# A nanobody against a plasmid maintenance system killer

A tryptophan sat in a helix near the start of our target, followed by a valine and two aspartates. It was the landmark of this site on the plasmid maintenance system killer from Chitinophaga barathri.

The target sequence, possibly one domain of the protein, was: MIKSFRSKALRACWVDDNCYKLPQSILNKIRWILQIVDLAQAVPDDLCQLDLHPLKGNYKGYWSVKVNGNYRIVFTFINGNAYDVDYIDYH

The starting nanobody was: QVQLQESGGGLVQAGGSLRLSCAASGQGLILIAMGWFRQAPGKEREFVALIKIKTGRAYYADSVQGRFTISRDNAETTVYLQMNSLKPEDTAVYYCAAWYEDVANRDILYRYWGQGTQVTVSS

Folding the sequences together gives this model.
Amino acid sequence: MIKSFRSKALRACWVDDNCYKLPQSILNKIRWILQIVDLAQAVPDDLCQLDLHPLKGNYKGYWSVKVNGNYRIVFTFINGNAYDVDYIDYH
Amino acid sequence: QVQLQESGGGLVQAGGSLRLSCAASGQGLILIAMGWFRQAPGKEREFVALIKIKTGRAYYADSVQGRFTISRDNAETTVYLQMNSLKPEDTAVYYCAAWYEDVANRDILYRYWGQGTQVTVSS
């Protein structure tokens, strides 16, 4: 399950169902990604339908899921739980 | 601390209907979502439906879309799963789930499970 967020915008969208800080054109994809991440028990196996990649450098230990050409959702995944879920501009 | 009380399971003929309910309680926690999962014999537990408590926005697995409806009561502490046009493939133990945030540390989320209720759909 999703245990914690770093992104306030993603947290408001997930917890409060208030996604006003996120681009409207990609809201359905963001909601879909968050739901799959919340349901995942093992990574990468349960996220293989997403464009999932491990990150390096400042995000070492994070996984990355592509939202579109500009944005990614990133998180750590430990014992069935996603932590520090964040929304980053990948350019 | 958290209690999930499920009811409404049973035996029904194919094409019939059932309504499941789940009442949630928990001190020091804020309920953010409730939902249903199911597990058939020899299969993994699968998602069925989820409702966001604050807005009533609902999400469904593709296999139940258009047949099942999740709803909440006015007190926002009980959710219902209306299951219509039931098929033998819907036979499973149905588990209630609840997502909470901690009042004291609102950065951390929790999910709790009910004990499950059997739904059996005969042909």

Every structure and binding effect here came from computation, and none from experiment. Numbering ran sequentially along each chain, without an antibody scheme. A script chose the nanobody edits, making each step on the best design so far, the parent.

At the outset, the nanobody's CDR2 faced target W14, D16, D17 and R31. CDR3 reached the target's N-terminus, R11 and D38, while framework phenylalanines lay against target Q35 and L39.

## K54D/E101R/R106P

We began with K54 in CDR2, resting on target D16, and two CDR3 residues at target R11: E101 formed a salt bridge, and R106 a backbone hydrogen bond. The modelled interface deteriorated sharply. No reliable pose emerged, perhaps because both charge reversals put like charges together.

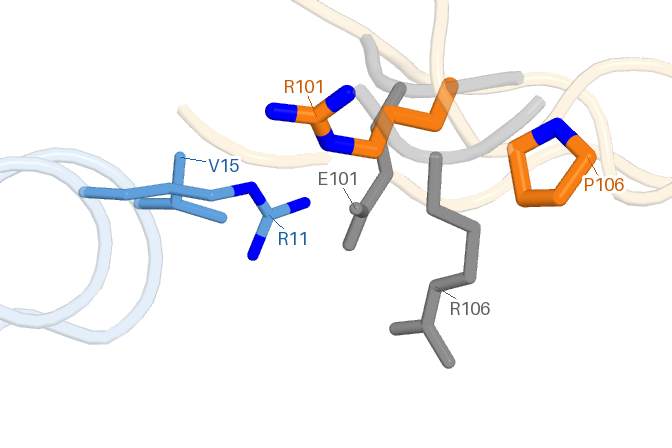
E101R/R106P on the parent's pose near target R11 and V15, with old side chains gray, new ones orange and target residues blue. In every panel, a dashed line is a polar contact in that particular model; the text goes by what most predictions agree on, which may be fewer bonds.

## R57N

R57 in CDR2 formed a salt bridge with target D17 but also lay against the positive target R31. The edit was predicted to boost binding, and this became the parent. N57 hydrogen-bonded to D17, while binder Y59 gained a hydrogen bond to R31 and binder W113 met target L39. A neutral amide probably satisfied the aspartate without repelling the arginine.

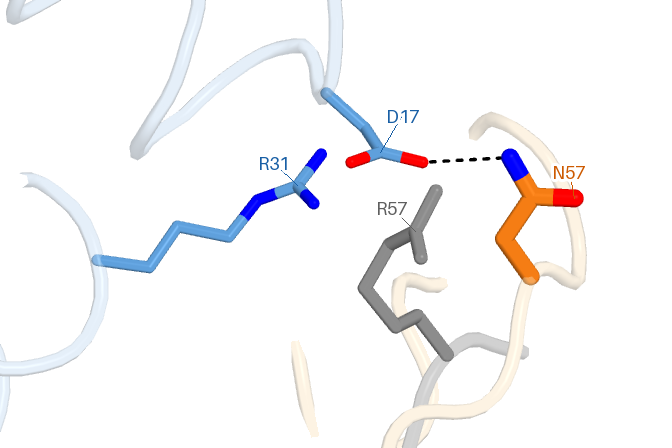
R57N beside target D17 and R31.

## R106P/L109F/R111Q

In CDR3, R106 bonded to target R11, and R111 touched target M1 and paired with D38. L109 nestled against target K3, F5 and V15, with backbone hydrogen bonds to K3. This variant was a far poorer predicted binder and found no dependable pose. Phenylalanine may have crowded the leucine's niche, though the other edits could also have contributed.

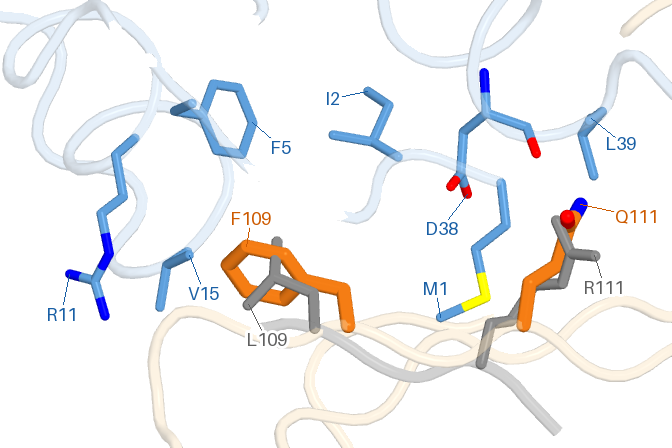
L109F/R111Q among target M1, F5, V15 and D38.

## K52F/N57R/L109F

K52 in CDR2 hydrogen-bonded to the backbone of target W14 and leaned on D17. N57 bonded to that aspartate, and L109 occupied its niche. Predicted binding fell steeply, leaving no trustworthy pose. Phenylalanine could not donate the lysine's hydrogen bond, and the arginine returned near target R31, so blame could not be pinned on L109F.

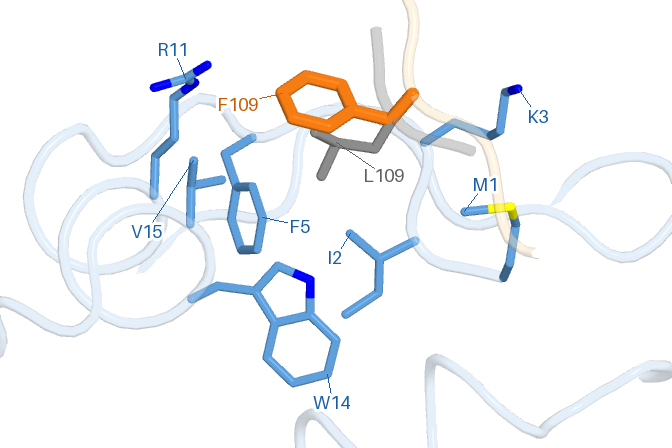
L109F on the parent's pose near target K3, F5 and V15.

## I108P/Y110F/R111W

Further along CDR3, I108 grazed target K3, Y110 grazed target M1 and K3, and R111 engaged M1 and D38. Together the edits were predicted to diminish binding greatly. The complex was left uncertain. Proline might have distorted the backbone beside L109, and tryptophan might have been too bulky near D38.

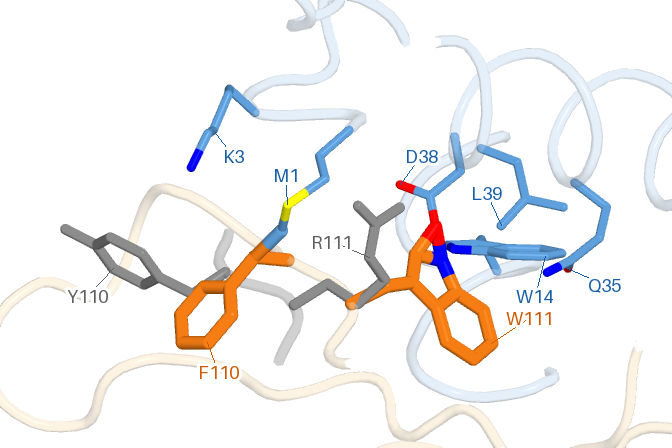
R111W/Y110F near target M1, K3 and D38.

## L50R/E101G/L109R

L50 in CDR2 only brushed target Q35, whereas E101 paired with target R11 and L109 sat against target F5 and V15. The modelled interface deteriorated badly, with no convincing placement. Losing a salt bridge while forcing a charge into a greasy niche was a plausible cause.

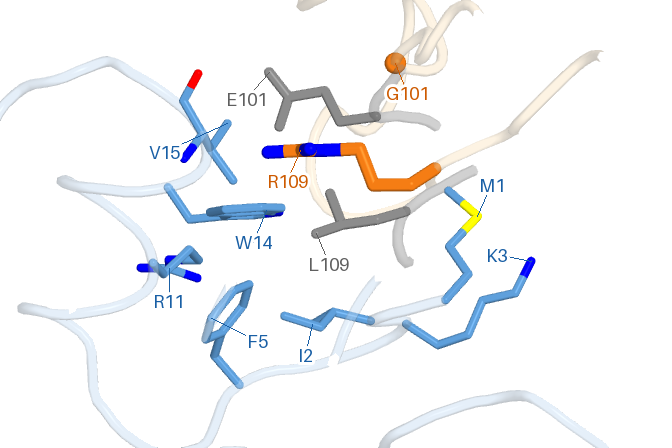
L109R/E101G around target F5, R11 and V15.

## K52Y/R106N/R111N

Here K52 bonded to the backbone of target W14, R106 bonded to target R11 despite their like charges, and R111 held target M1 and D38. The result was a better predicted binder, which we carried forward as the parent.

Y52 kept the backbone bond and the D17 contact, and added packing against W14. N106 made no lasting contact, but binder D107 took over the backbone bond to R11. N111 still touched M1 and hydrogen-bonded to D38. Binder L109 also reached target I2, while binder K54 stopped packing on target D16. Added aromatic contact and less repulsion near R11 may both have helped, but no edit was isolated.

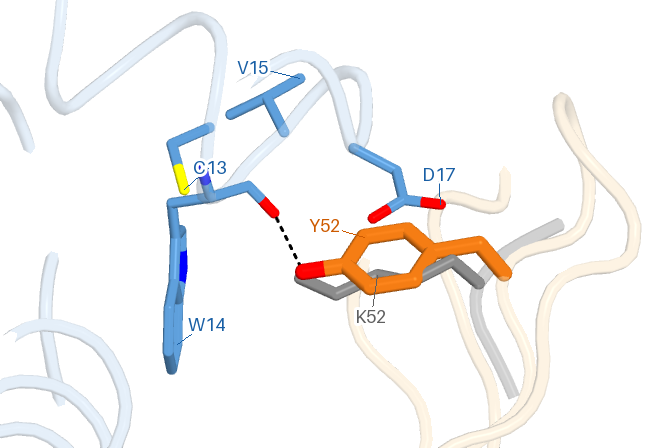
K52Y beside target W14, V15 and D17.

## I32V/Y52F/I108V

Each edit removed a single heavy atom. I32 in CDR1 touched target V15, Y52 engaged target W14 and D17, and I108 now rested on target K3. Predicted binding dropped dramatically. The nanobody adopted another pose, with F52 on target I36 and neither valine in steady contact. The tyrosine hydroxyl and the isoleucines' reach may together have kept the parent in place.

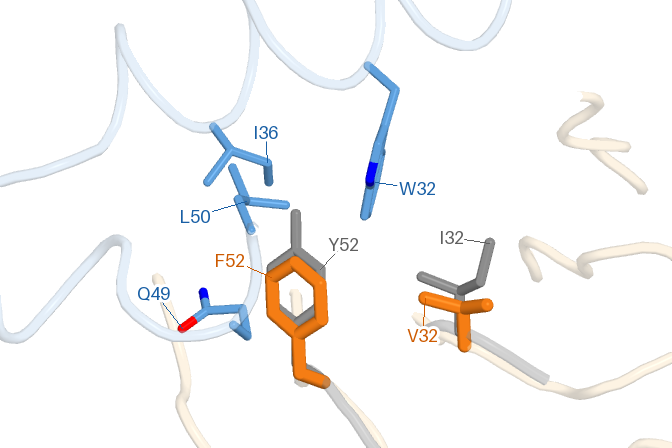
Y52F/I32V in an overlay of the two designs, near target W32, I36 and Q49.

## L109Y

This step changed only L109, which lay among target I2, K3, F5 and V15. Tyrosine was predicted to diminish binding severely, and no pose was well supported. The niche probably suited a branched aliphatic side chain, and a ring may have disturbed the backbone pairing with K3.

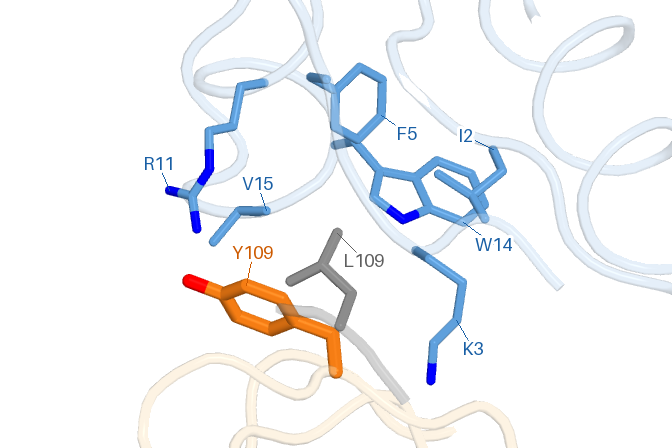
L109Y on the parent's pose among target I2, K3, F5 and V15.

## Y52D

Y52 lay against target W14 and D17 and bonded to the tryptophan's backbone. With aspartate, the modelled interface deteriorated drastically and had no credible pose. Unlike lysine or tyrosine, this short acid could not ordinarily donate a hydrogen bond, and it probably repelled target D16 and D17.

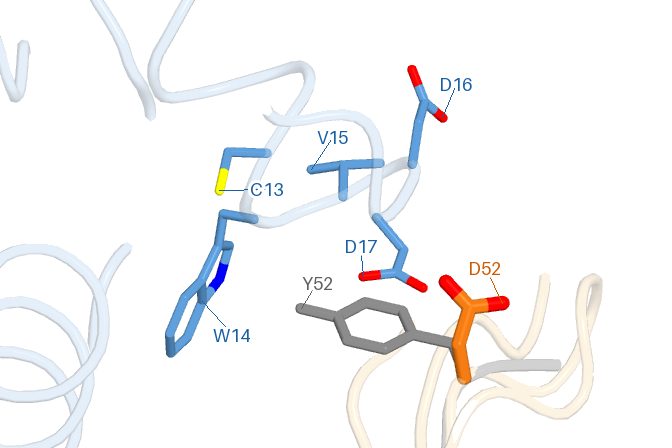
Y52D on the parent's pose near target W14, D16 and D17.

## I32Y/N57Y/Y59E

I32 touched target V15 and N57 bonded to target D17, while Y59 in CDR2 now packed against and hydrogen-bonded to both D17 and target R31. We obtained a much poorer predicted binder with no settled pose. Two new rings may have crowded the surface, and glutamate may have repelled D17.

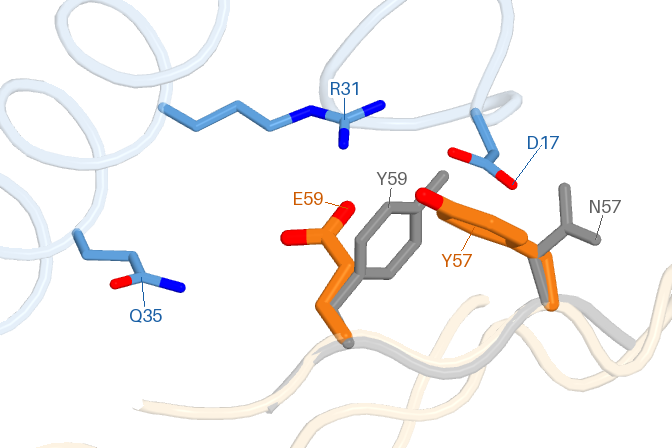
Y59E/N57Y on the parent's pose near target D17, R31 and Q35.

## I32V/L109N/Y110F

Both I32 and L109 contacted target V15, with the leucine also covering target F5, while Y110 skimmed target M1 and K3. These edits were predicted to diminish binding heavily. No clear pose remained, possibly because a smaller residue and a polar one left the hydrophobic patch poorly covered.

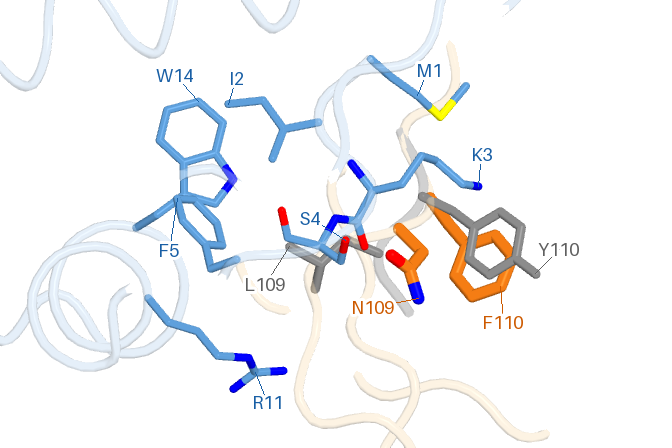
L109N/Y110F on the parent's pose near target M1, K3 and F5.

## N57D/Y59D/N111D

All three old residues hydrogen-bonded to target aspartates: N57 and Y59 to D17, and N111 to D38. The modelled interface suffered a major deterioration, and the pose became unreliable. Each edit replaced a donor with an acid facing another acid, making repulsion the likely explanation.

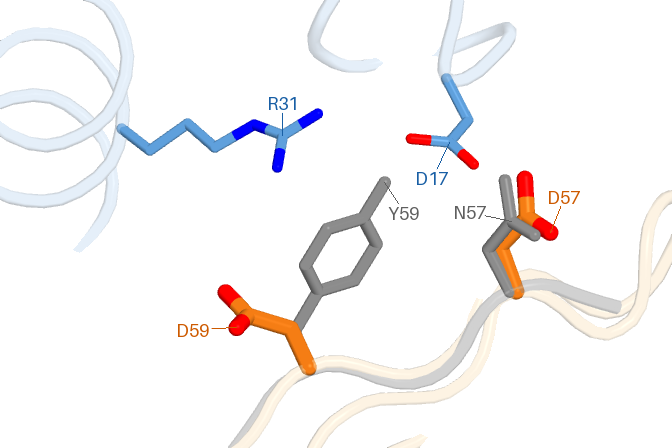
Y59D/N57D on the parent's pose beside target D17 and R31.

## Y59F

Y59 bridged target D17 and R31, and this edit removed just its hydroxyl. The variant was a poorer predicted binder, though by a smaller margin than the earlier losses. F59 still lay against R31 but lost both hydrogen bonds and its packing on D17. Binder N111 also lost its bond to target D38. The hydroxyl apparently tied the ring into this charged patch.

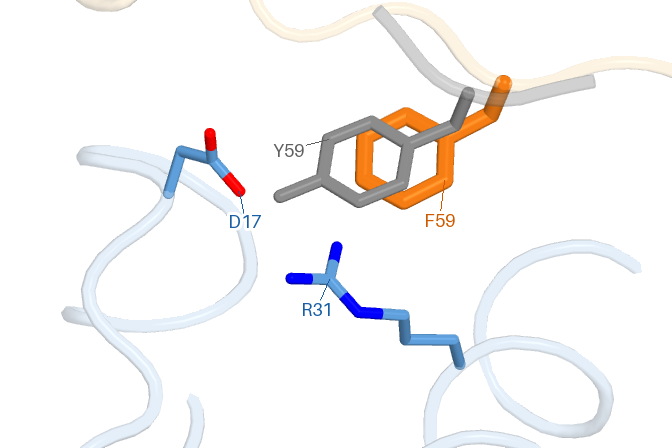
Y59F beside target D17 and R31.

## Y52R/Y100F/L109K

Y52 engaged target W14, L109 filled its niche by target F5, and Y100 in CDR3 had no stable target contact. Binding was predicted to diminish markedly. In a different pose, R52 lay on target Q35 near the like-charged R31, K109 touched and bonded to W14, and F100 remained unengaged. Putting charges at two packing positions probably unseated the nanobody.

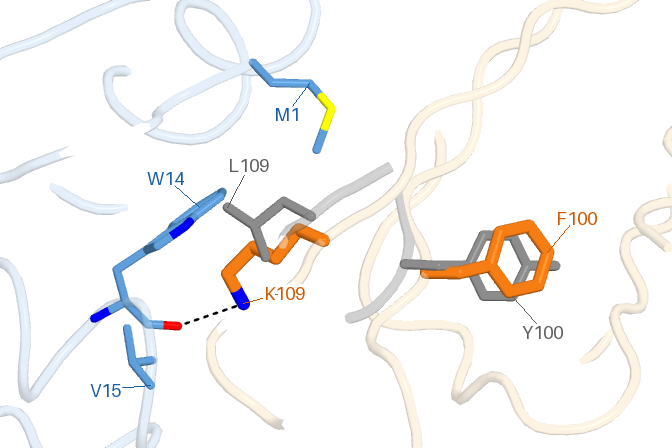
L109K/Y100F in an overlay of the two designs, near target M1, W14 and V15.

## N57K

N57 hydrogen-bonded to target D17, with target R31 close by. Lysine made a far poorer predicted binder, whose placement was uncertain. Repulsion from R31 would fit the earlier preference for asparagine over arginine. Yet the starting design held its pose with arginine here, so the contacts did not explain the size of this loss.

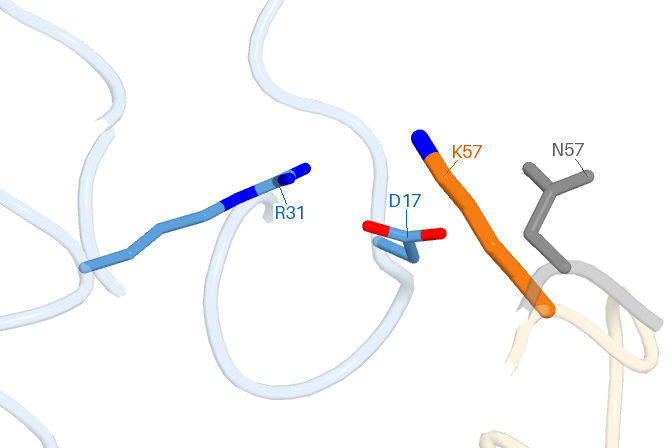
N57K beside target D17 and R31.

## Y52R/I108E/L109Q

Y52 rested on target W14, I108 on target K3, and L109 against target I2, F5 and V15. Once more the modelled interface deteriorated sharply, yielding no dependable pose. Glutamate could in principle have paired with K3, but the loss of nonpolar surface at all three positions may have mattered more.

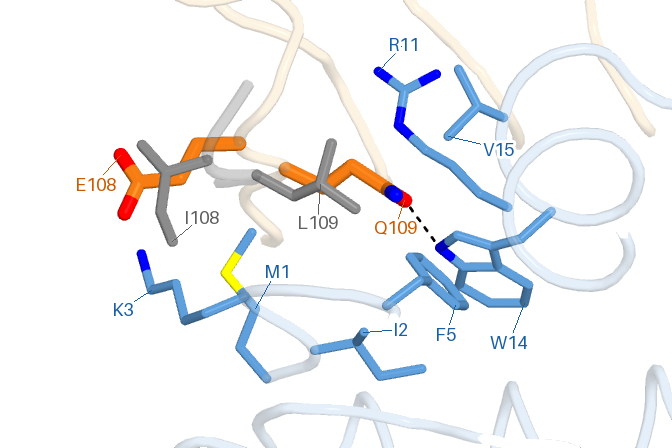
L109Q/I108E near target I2, K3, F5 and V15.

## Y59R/L109H/N111G

Y59 spanned target D17 and R31, L109 paired with the backbone of target K3, and N111 held target M1 and D38. This combination was predicted to diminish binding greatly. The pose changed: R59 moved to target L39 and Q41, H109 had no lasting contact, and G111 only grazed target W32. Altering three attachment points together probably released the parent's pose.

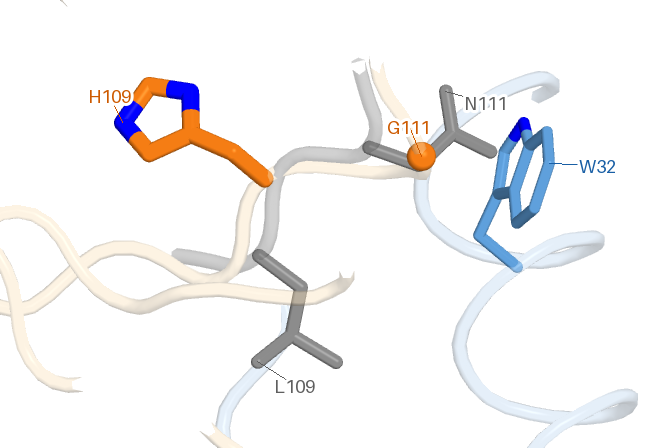
L109H/N111G in an overlay of the two designs, near target W32.

## What the target wanted

The best design was K52Y/R57N/R106N/R111N, a better predicted binder than the start, with a confidently modelled interface.

Its sequence was: QVQLQESGGGLVQAGGSLRLSCAASGQGLILIAMGWFRQAPGKEREFVALIYIKTGNAYYADSVQGRFTISRDNAETTVYLQMNSLKPEDTAVYYCAAWYEDVANNDILYNYWGQGTQVTVSS

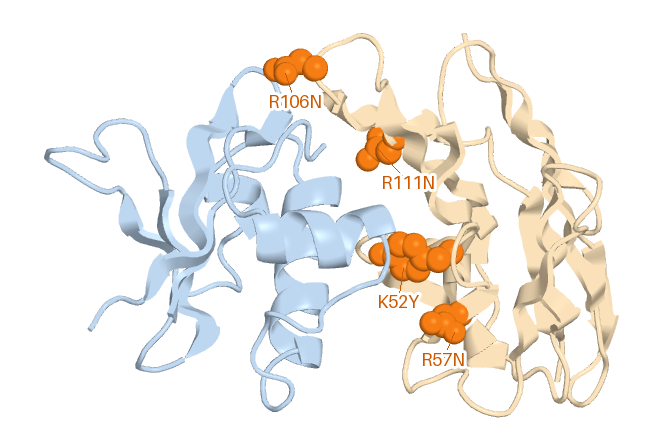
The whole final complex, with the target pale blue, the binder pale orange and the side chains that differ from the start as orange spheres.

The predictions favored leucine at binder position 109, packed among target I2, K3, F5 and V15, with its backbone paired to K3. Every variant that replaced it fared much worse, although only tyrosine was tested alone.

In CDR2, they favored neutral hydrogen-bond donors: Y52 against target W14, the compact N57 at target D17, and Y59 bridging D17 and R31. Single edits argued against an acid at 52, a positive charge at 57 and removal of the hydroxyl at 59.

The favored design also kept binder E101 paired with target R11, K54 paired with target D16, and W99 and N111 bonded to target D38. Binder I32, I108, F37, F47 and W113 supplied further packing. None of these was tested alone, and neither was N106. Overall, the predictions favored keeping the hydrophobic patch snugly covered and avoiding like charges near target R11, D17 and R31.